Mutating a minibinder against a Rhizobium etli esterase

The target is an SGNH family esterase domain-containing protein from Rhizobium etli: MLAGGNEAVGAGEMIAAYQQLIARARLSGLKTMLCTLLPFEGTNPEFPKGGYYTSAKERIRQQVNHYIRNDADADATMDFDALMRDPARPTRLKPDYDCGDHIHPNDAGYRAMAEAIDLSFLD

The starting binder has 85 residues: MKLIILRSENGDPIAIMLDGRVDPEAFIEAFIRTYARRRGDPDLEDRLHRLARRSREEAAAAGADDSDVFFDLVSETSEVFRLPS

Modelled complex:
């Protein structure tokens, strides 16, 4: 959950939360898969302070996605940011995958995400 | 962040850590359909949907909220699973 409302949650705090959750999952005997954070430019423009999406929140998303892609001690990663973003405007969801609010996938988007997961770990 | 637990009788169980803006129910519905299609088992989709619904109901009855574990789809027993503190 990226920073919301009037409370700031920095990239460091989010990364620490991922690290703690990975450790907790491993204590329970679970493998871990981290998924990159989706783009959300254009969502909720009526949100205070110039809209919900800000350059500061985008920098946090980029920092967390860098951690997920490169630094996380997870068993697997799924790059849903790359899958779901508009290549011409990568801070936005692909129109074909966007339910219309610029932040939540539609049915085609969820299908694409599900199909991208490597199911061999379940067999 | 949203957490989905997938447990396999034949493979290692896995915790999938999703963007908090993803609707875990919509994701799980798409996942079940994809998995059942790839297995070629026409009854599997319905069975997995029933397991997912039962998993949610058992978690609610045990006092778990939606922030801990959303689904455990592979276990025939549908146990409530919470990560240790």
């Amino acid at each position: 959950m990226l920073a919301g409302g009037n409370e700031a949650v920095g990239a460091g705090e989010m990364i620490a939360a991922y690290q703690q959750l990975i450790a907790r999952a491993r204590l329970s005997g679970l493998k871990t898969m981290l998924c990159t954070l989706l783009p959300f430019e254009g969502t909720n423009p009526e949100f205070p302070k110039g809209g919900y999406y800000t350059s500061a929140k985008e920098r946090i998303r980029q920092q967390v996605n860098h951690y997920i892609r490169n630094d996380a001690d997870a068993d697997a990663t799924m790059d849903f940011d790359a899958l779901m973003r508009d290549p011409a405007r990568p801070t936005r969801l692909k129109p074909d995958y966007d339910c219309g609010d610029h932040i939540h996938p539609n049915d085609a988007g969820y299908r694409a995400m599900a199909e991208a997961i490597d199911l061999s770990f379940l067999d | 962040m949203k957490l989905i637990i997938l447990r396999s009788e034949n493979g290692d169980p896995i915790a999938i850590m999703l963007d908090g803006r993803v609707d875990p129910e919509a994701f799980i519905e798409a996942f079940i359909r994809t998995y059942a299609r790839r297995r070629g088992d026409p009854d599997l989709e319905d069975r997995l949907h029933r397991l997912a619904r039962r998993s949610r109901e058992e978690a609610a009855a045990a006092g778990a909220d939606d922030s801990d574990v959303f689904f455990d789809l592979v276990s025939e027993t549908s146990e409530v699973f919470r990560l240790p503190s």

The binder's second strand pairs with the target strand K31–C35, while its first helix lies against the target's Y110–L122 stretch. Its terminal segments reach the target helix bearing L21 and R24. All structures here are models, and all outcomes are computed rather than measured. Each candidate mutates the parent sequence, meaning the best binder so far.

1. What happens to binding with S8→K and A30→L? It likely goes down. Lysine adds a backbone hydrogen bond to target D123, and the helix leucine reaches target R111. However, binder I14 loses target M33 and T34 loses target A114, so larger side chains may disturb nearby packing.

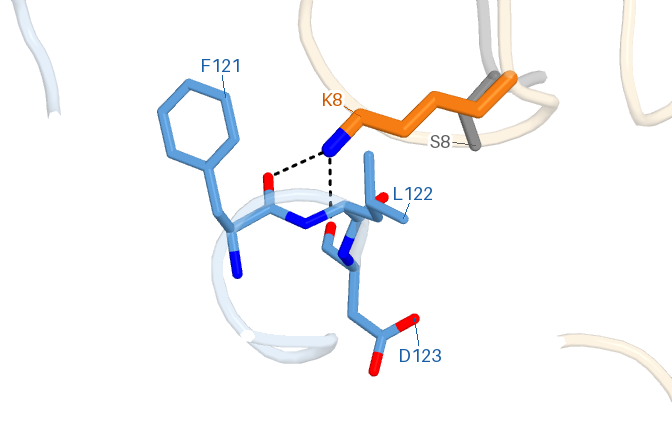
S8→K beside target F121, L122 and D123, with the old side chain gray, the new one orange and target residues blue. The close-ups each come from a single predicted structure, whose polar contacts are dashed; the discussion ignores those that don't recur across predictions.

2. How do S8→T, T34→V, H49→M and L51→A look for binding? Promising: predicted binding improves, and this becomes the parent sequence. Threonine keeps serine's bond to the target L122 backbone. Valine still meets target A114 and E115, where replacing a hydroxyl with a methyl may suit the packing. Positions 49 and 51 make no lasting target contact, and no single mutation can be credited.

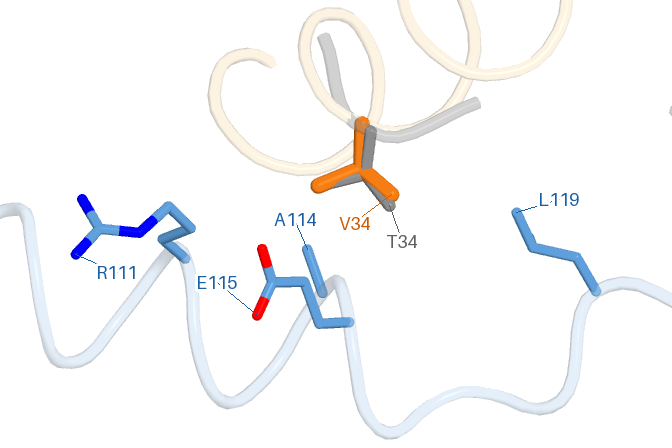
T34→V among target R111, A114, E115 and L119.

3. Does F27→H gain or lose affinity? It is predicted to lose affinity. Histidine in the first helix touches the same target residues as phenylalanine: F80, Y110, M113 and I117. Its more polar ring presumably suits this hydrophobic pocket less well.

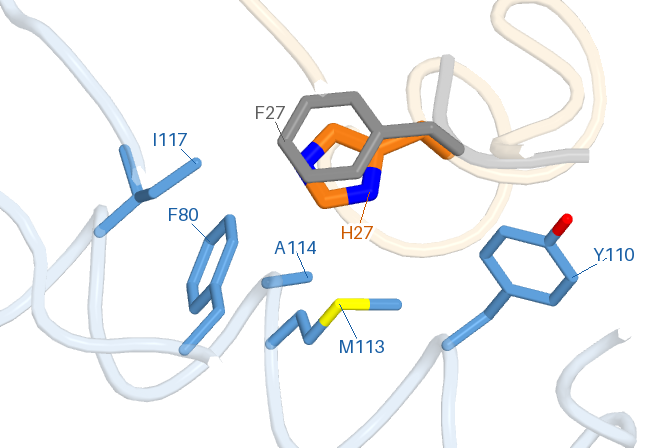
F27→H among target F80, Y110, M113 and I117.

4. Would D12→E, R21→H, R37→Q and L83→F tighten or loosen the grip? Neither, likely. Salt bridges to target K31 and E115 disappear, as does loop residue 21's bond to the target L38 backbone. Histidine instead bonds to target Y52, glutamine bonds to target R111, and phenylalanine reaches target L30. Gains and losses may cancel.

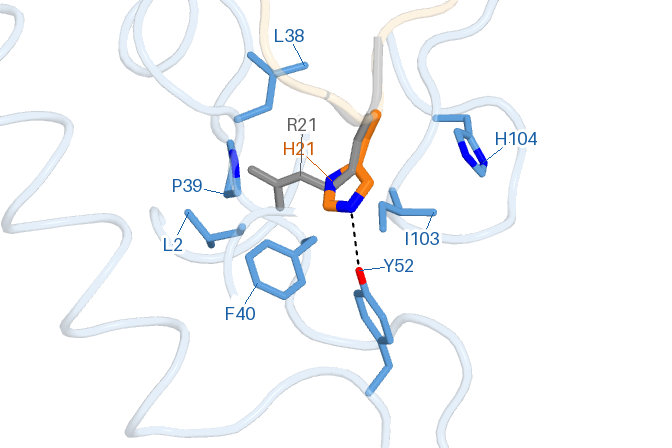
R21→H near target L38, F40, Y52 and I103.

5. Is binding diminished by E9→P? No, it is predicted to stay about the same. Neither residue steadily touches the target, and this loop apparently accommodates proline's restricted backbone.

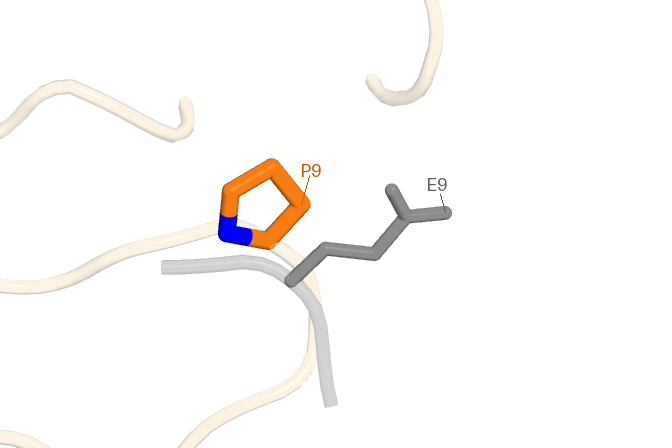
E9→P, with no target residue close enough to draw.

6. What do A15→P, F27→E, D72→T and L83→R mean for target engagement? Probably far weaker engagement, and the model cannot place the binder reliably. Proline lacks the amide hydrogen that position 15 offers for pairing with the target strand. Positions 27 and 83 bring charges to hydrophobic contacts, while D72 has no steady partner to lose. Several causes are plausible.

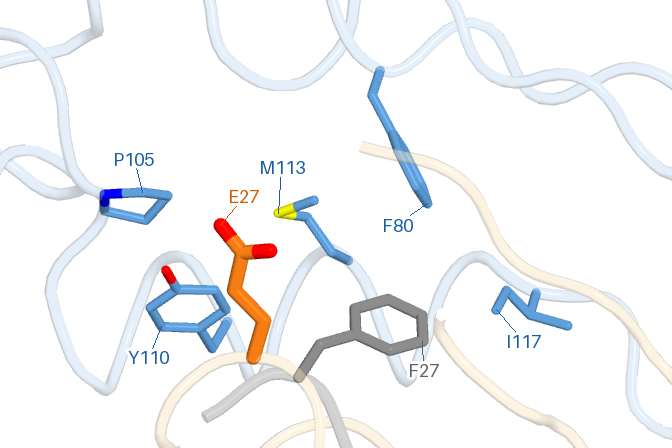
F27→E near target F80, Y110, M113 and I117, with the candidate laid onto the parent's pose.

7. What happens to binding with M17→W and V22→W? It likely falls sharply. Methionine on the second strand fits among target Y18, L21, I22, T32 and L34. Tryptophan there loses Y18, I22 and the backbone bond to target C35, and neighboring binder L18 and D19 also lose contacts. Although the loop tryptophan at 22 touches more target residues than valine, the combined bulk seems to pry the strand pairing open.

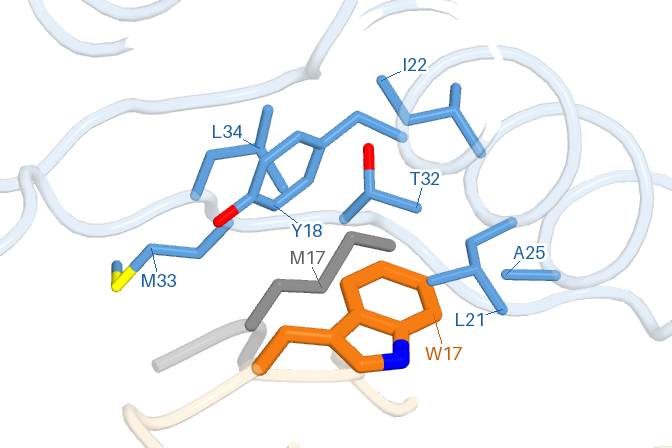
M17→W among target Y18, L21, I22, T32 and L34.

8. How do P13→S and F27→R look for binding? Very poor: predicted binding deteriorates greatly, leaving no trustworthy pose. Serine offers target L30 less hydrophobic surface than proline does. Arginine puts a charge into the pocket where even histidine fares worse, making it the likelier culprit.

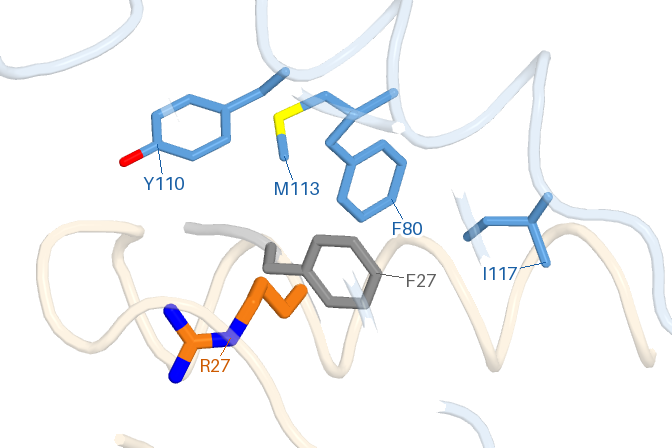
F27→R with target F80, Y110, M113 and I117.

9. Do I5→R, D19→F, R21→W and P84→L gain or lose affinity? They lose it, in the prediction. Arginine still touches target L30, and the two aromatic loop residues find new neighbors, including target Y18 and Y52. But both bonds to the target L38 backbone vanish, along with position 84's backbone bond to target R24. The added packing apparently fails to compensate.

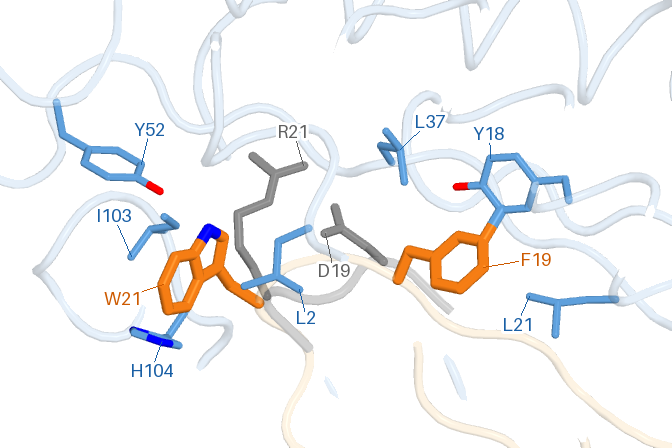
R21→W and D19→F near target Y18, L21, L37, Y52 and I103.

10. Would L3→I, I5→T, D19→S and R38→K tighten or loosen the grip? Probably neither. On the first strand, isoleucine settles against target L21 and threonine retains target L30. Serine gives up the bond to target L38, while lysine gains a salt bridge to target E115. Aspartate's bond thus seems dispensable in this combination.

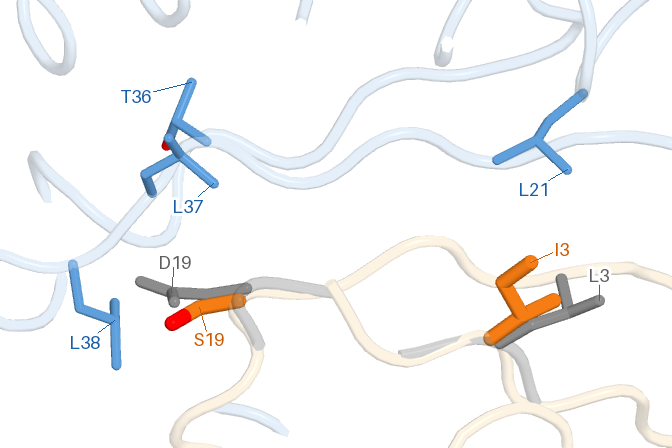
D19→S and L3→I near target L21, L37 and L38.

11. Is binding diminished by P24→L? No, it is predicted to be enhanced, and the mutation joins the parent sequence. Neither residue at this first-helix position holds a target contact. Elsewhere, binder L6 and T8 gain target F121 and I16 gains target I117, though other contacts go. The benefit is presumably indirect, perhaps through a change in how the helix sits.

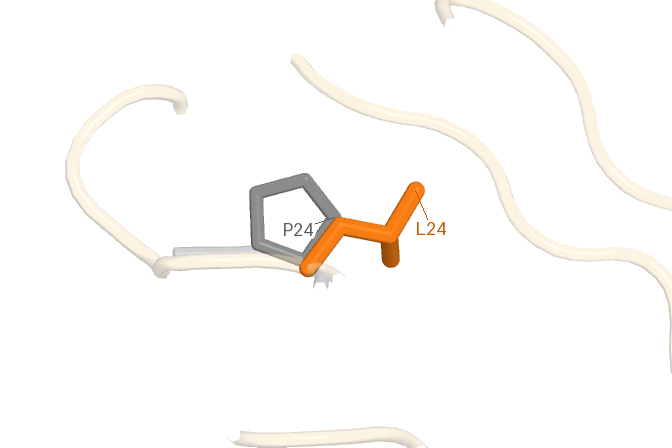
P24→L, with no target residue within drawing range.

12. What do N10→V, I16→F, G20→Q and F27→R mean for engagement? Probably a large loss, with no dependable docking arrangement. Valine cannot supply asparagine's side-chain bond to target F121, phenylalanine may crowd target M33, and glutamine restricts a glycine loop. Still, every candidate with a charge at 27 has fared this badly, which points to that pocket.

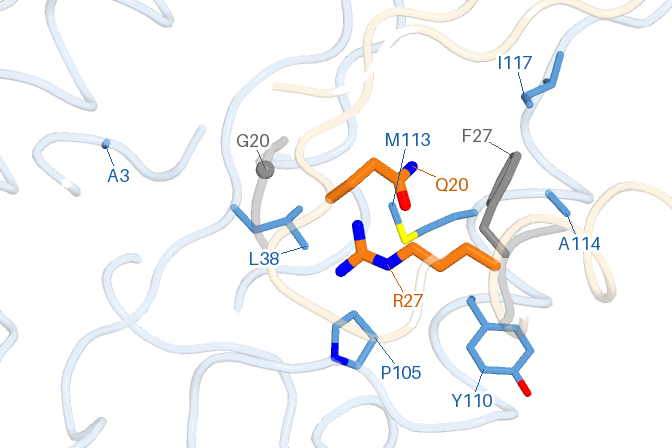
F27→R and G20→Q near target L38, Y110, M113 and I117.

13. What happens to binding with V34→T and R37→Y? It likely stays put. Threonine keeps valine's contacts with target A114, E115 and D118. Arginine only grazes target R111 in this parent, so little is lost when tyrosine finds no partner. This also cautions against crediting valine alone for candidate 2.

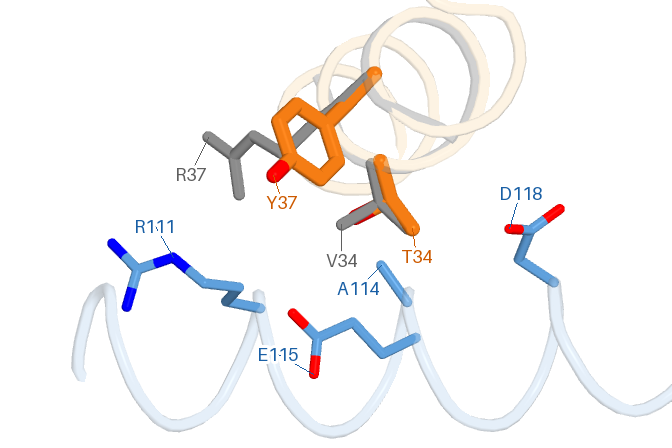
V34→T and R37→Y facing target R111, A114, E115 and D118.

14. How do I5→L, P13→M, I16→V and F31→H look for binding? Poor; modeled binding deteriorates. Positions 5 and 13 keep target L30, but the shorter valine loses target I117. In the helix, phenylalanine spans target A114, I117, D118 and F121, whereas histidine retains only D118. Reduced hydrophobic packing is a reasonable explanation.

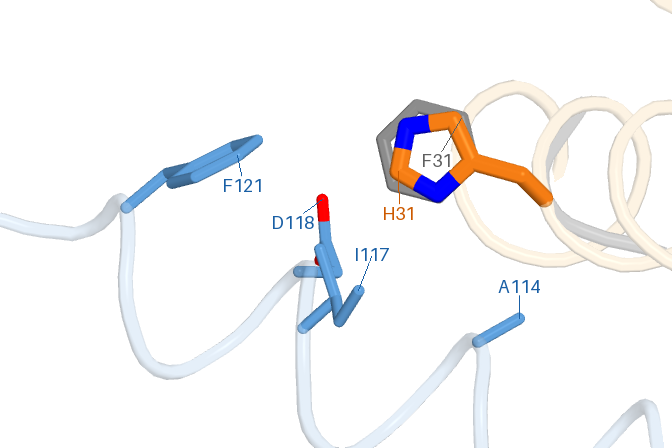
F31→H near target A114, I117, D118 and F121.

15. Do A15→V and A30→L gain or lose affinity? They are expected to lose it. Valine preserves the strand pairing and adds target T32, and leucine again reaches target R111. Meanwhile, binder F31 loses target I117 and F121. Both candidates with leucine at 30 shed helix contacts, suggesting that a small residue fits better, though this mutation is never tested alone.

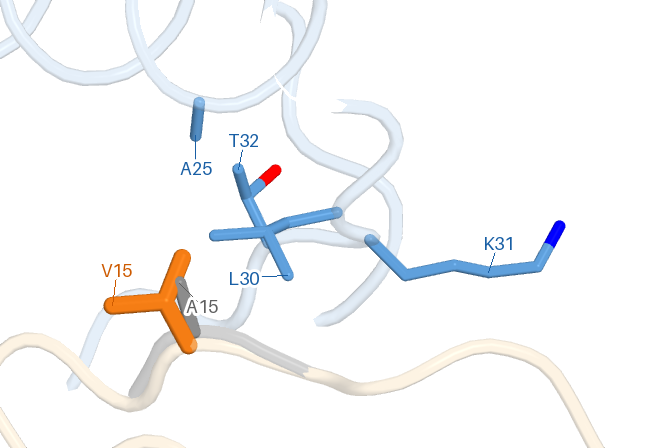
A15→V beside target A25, L30, K31 and T32.

16. Would D19→N, F31→W, L83→K and P84→L tighten or loosen the grip? Likely loosen it greatly. Asparagine only brushes target L37 and L38, and tryptophan reaches target L122 but loses I117, D118 and F121. The binder's tail lets go of target L21, R24 and A25. Weakening several regions at once may explain the size of the drop.

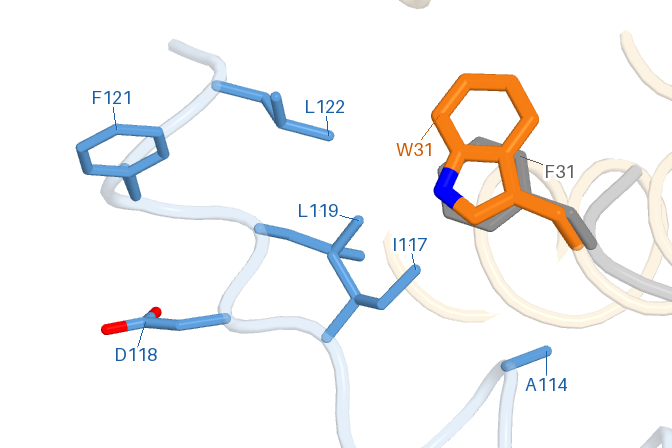
F31→W near target A114, I117, F121 and L122.

17. Is binding diminished by P13→L and A26→I? No, predicted binding is enhanced, and both mutations are kept. Leucine preserves the contact with target L30 and the backbone bond to target K31, while isoleucine in the helix still meets target Y110. Larger hydrophobic side chains may cover these partners better, but the contacts cannot tell us which mutation matters.

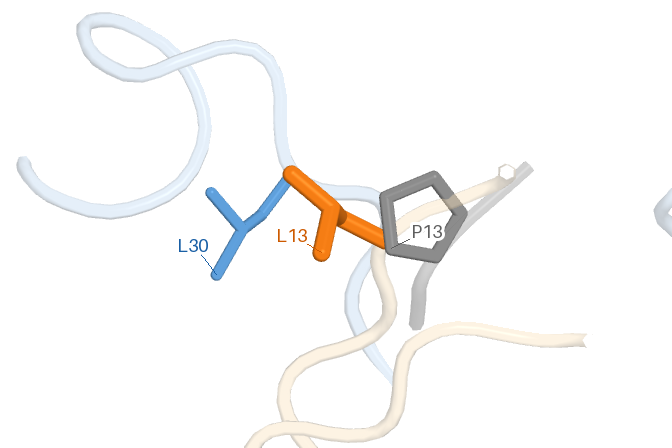
P13→L beside target L30.

Candidate 17 is the best overall, with a confidently modeled interface and predicted binding far better than the start. It carries S8→T, P13→L, P24→L, A26→I, T34→V, H49→M and L51→A: MKLIILRTENGDLIAIMLDGRVDLEIFIEAFIRVYARRRGDPDLEDRLMRAARRSREEAAAAGADDSDVFFDLVSETSEVFRLPS

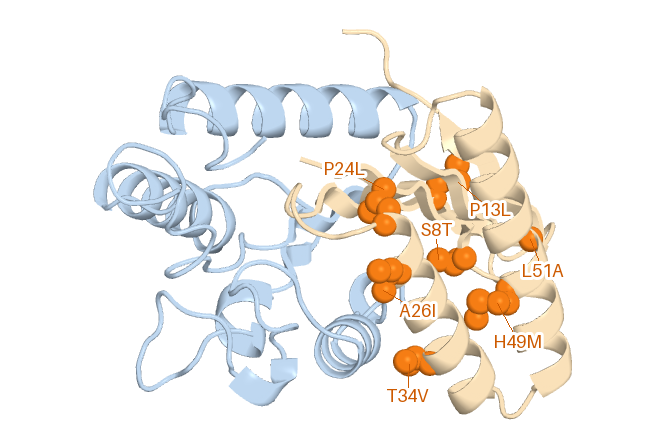
The final complex, with the target pale blue, the binder pale orange and side chains that differ from the start as orange spheres.

What, then, does this target want? The predictions favor a binder strand whose positions 13, 15 and 17 pair with the backbone of target K31, M33 and C35. They favor leucine at 13, alanine at 15 and a flexible methionine at 17. On the helix, they favor phenylalanine at 27 in the pocket of target F80, Y110, M113 and I117, with isoleucine at 26 and alanine at 30 against target Y110. Leucine at 24 is favored without touching the target.

Phenylalanine at 31 and a hydrophobic residue at 83 also look safer to keep, although neither holds a steady contact in the final model. Positions 9 and 37 appear more forgiving. The predictions most clearly disfavor polar or charged residues at 27. With less certainty, since these come only in combinations, they disfavor proline at 15, bulk at 17 or 30, and a positive charge at 83.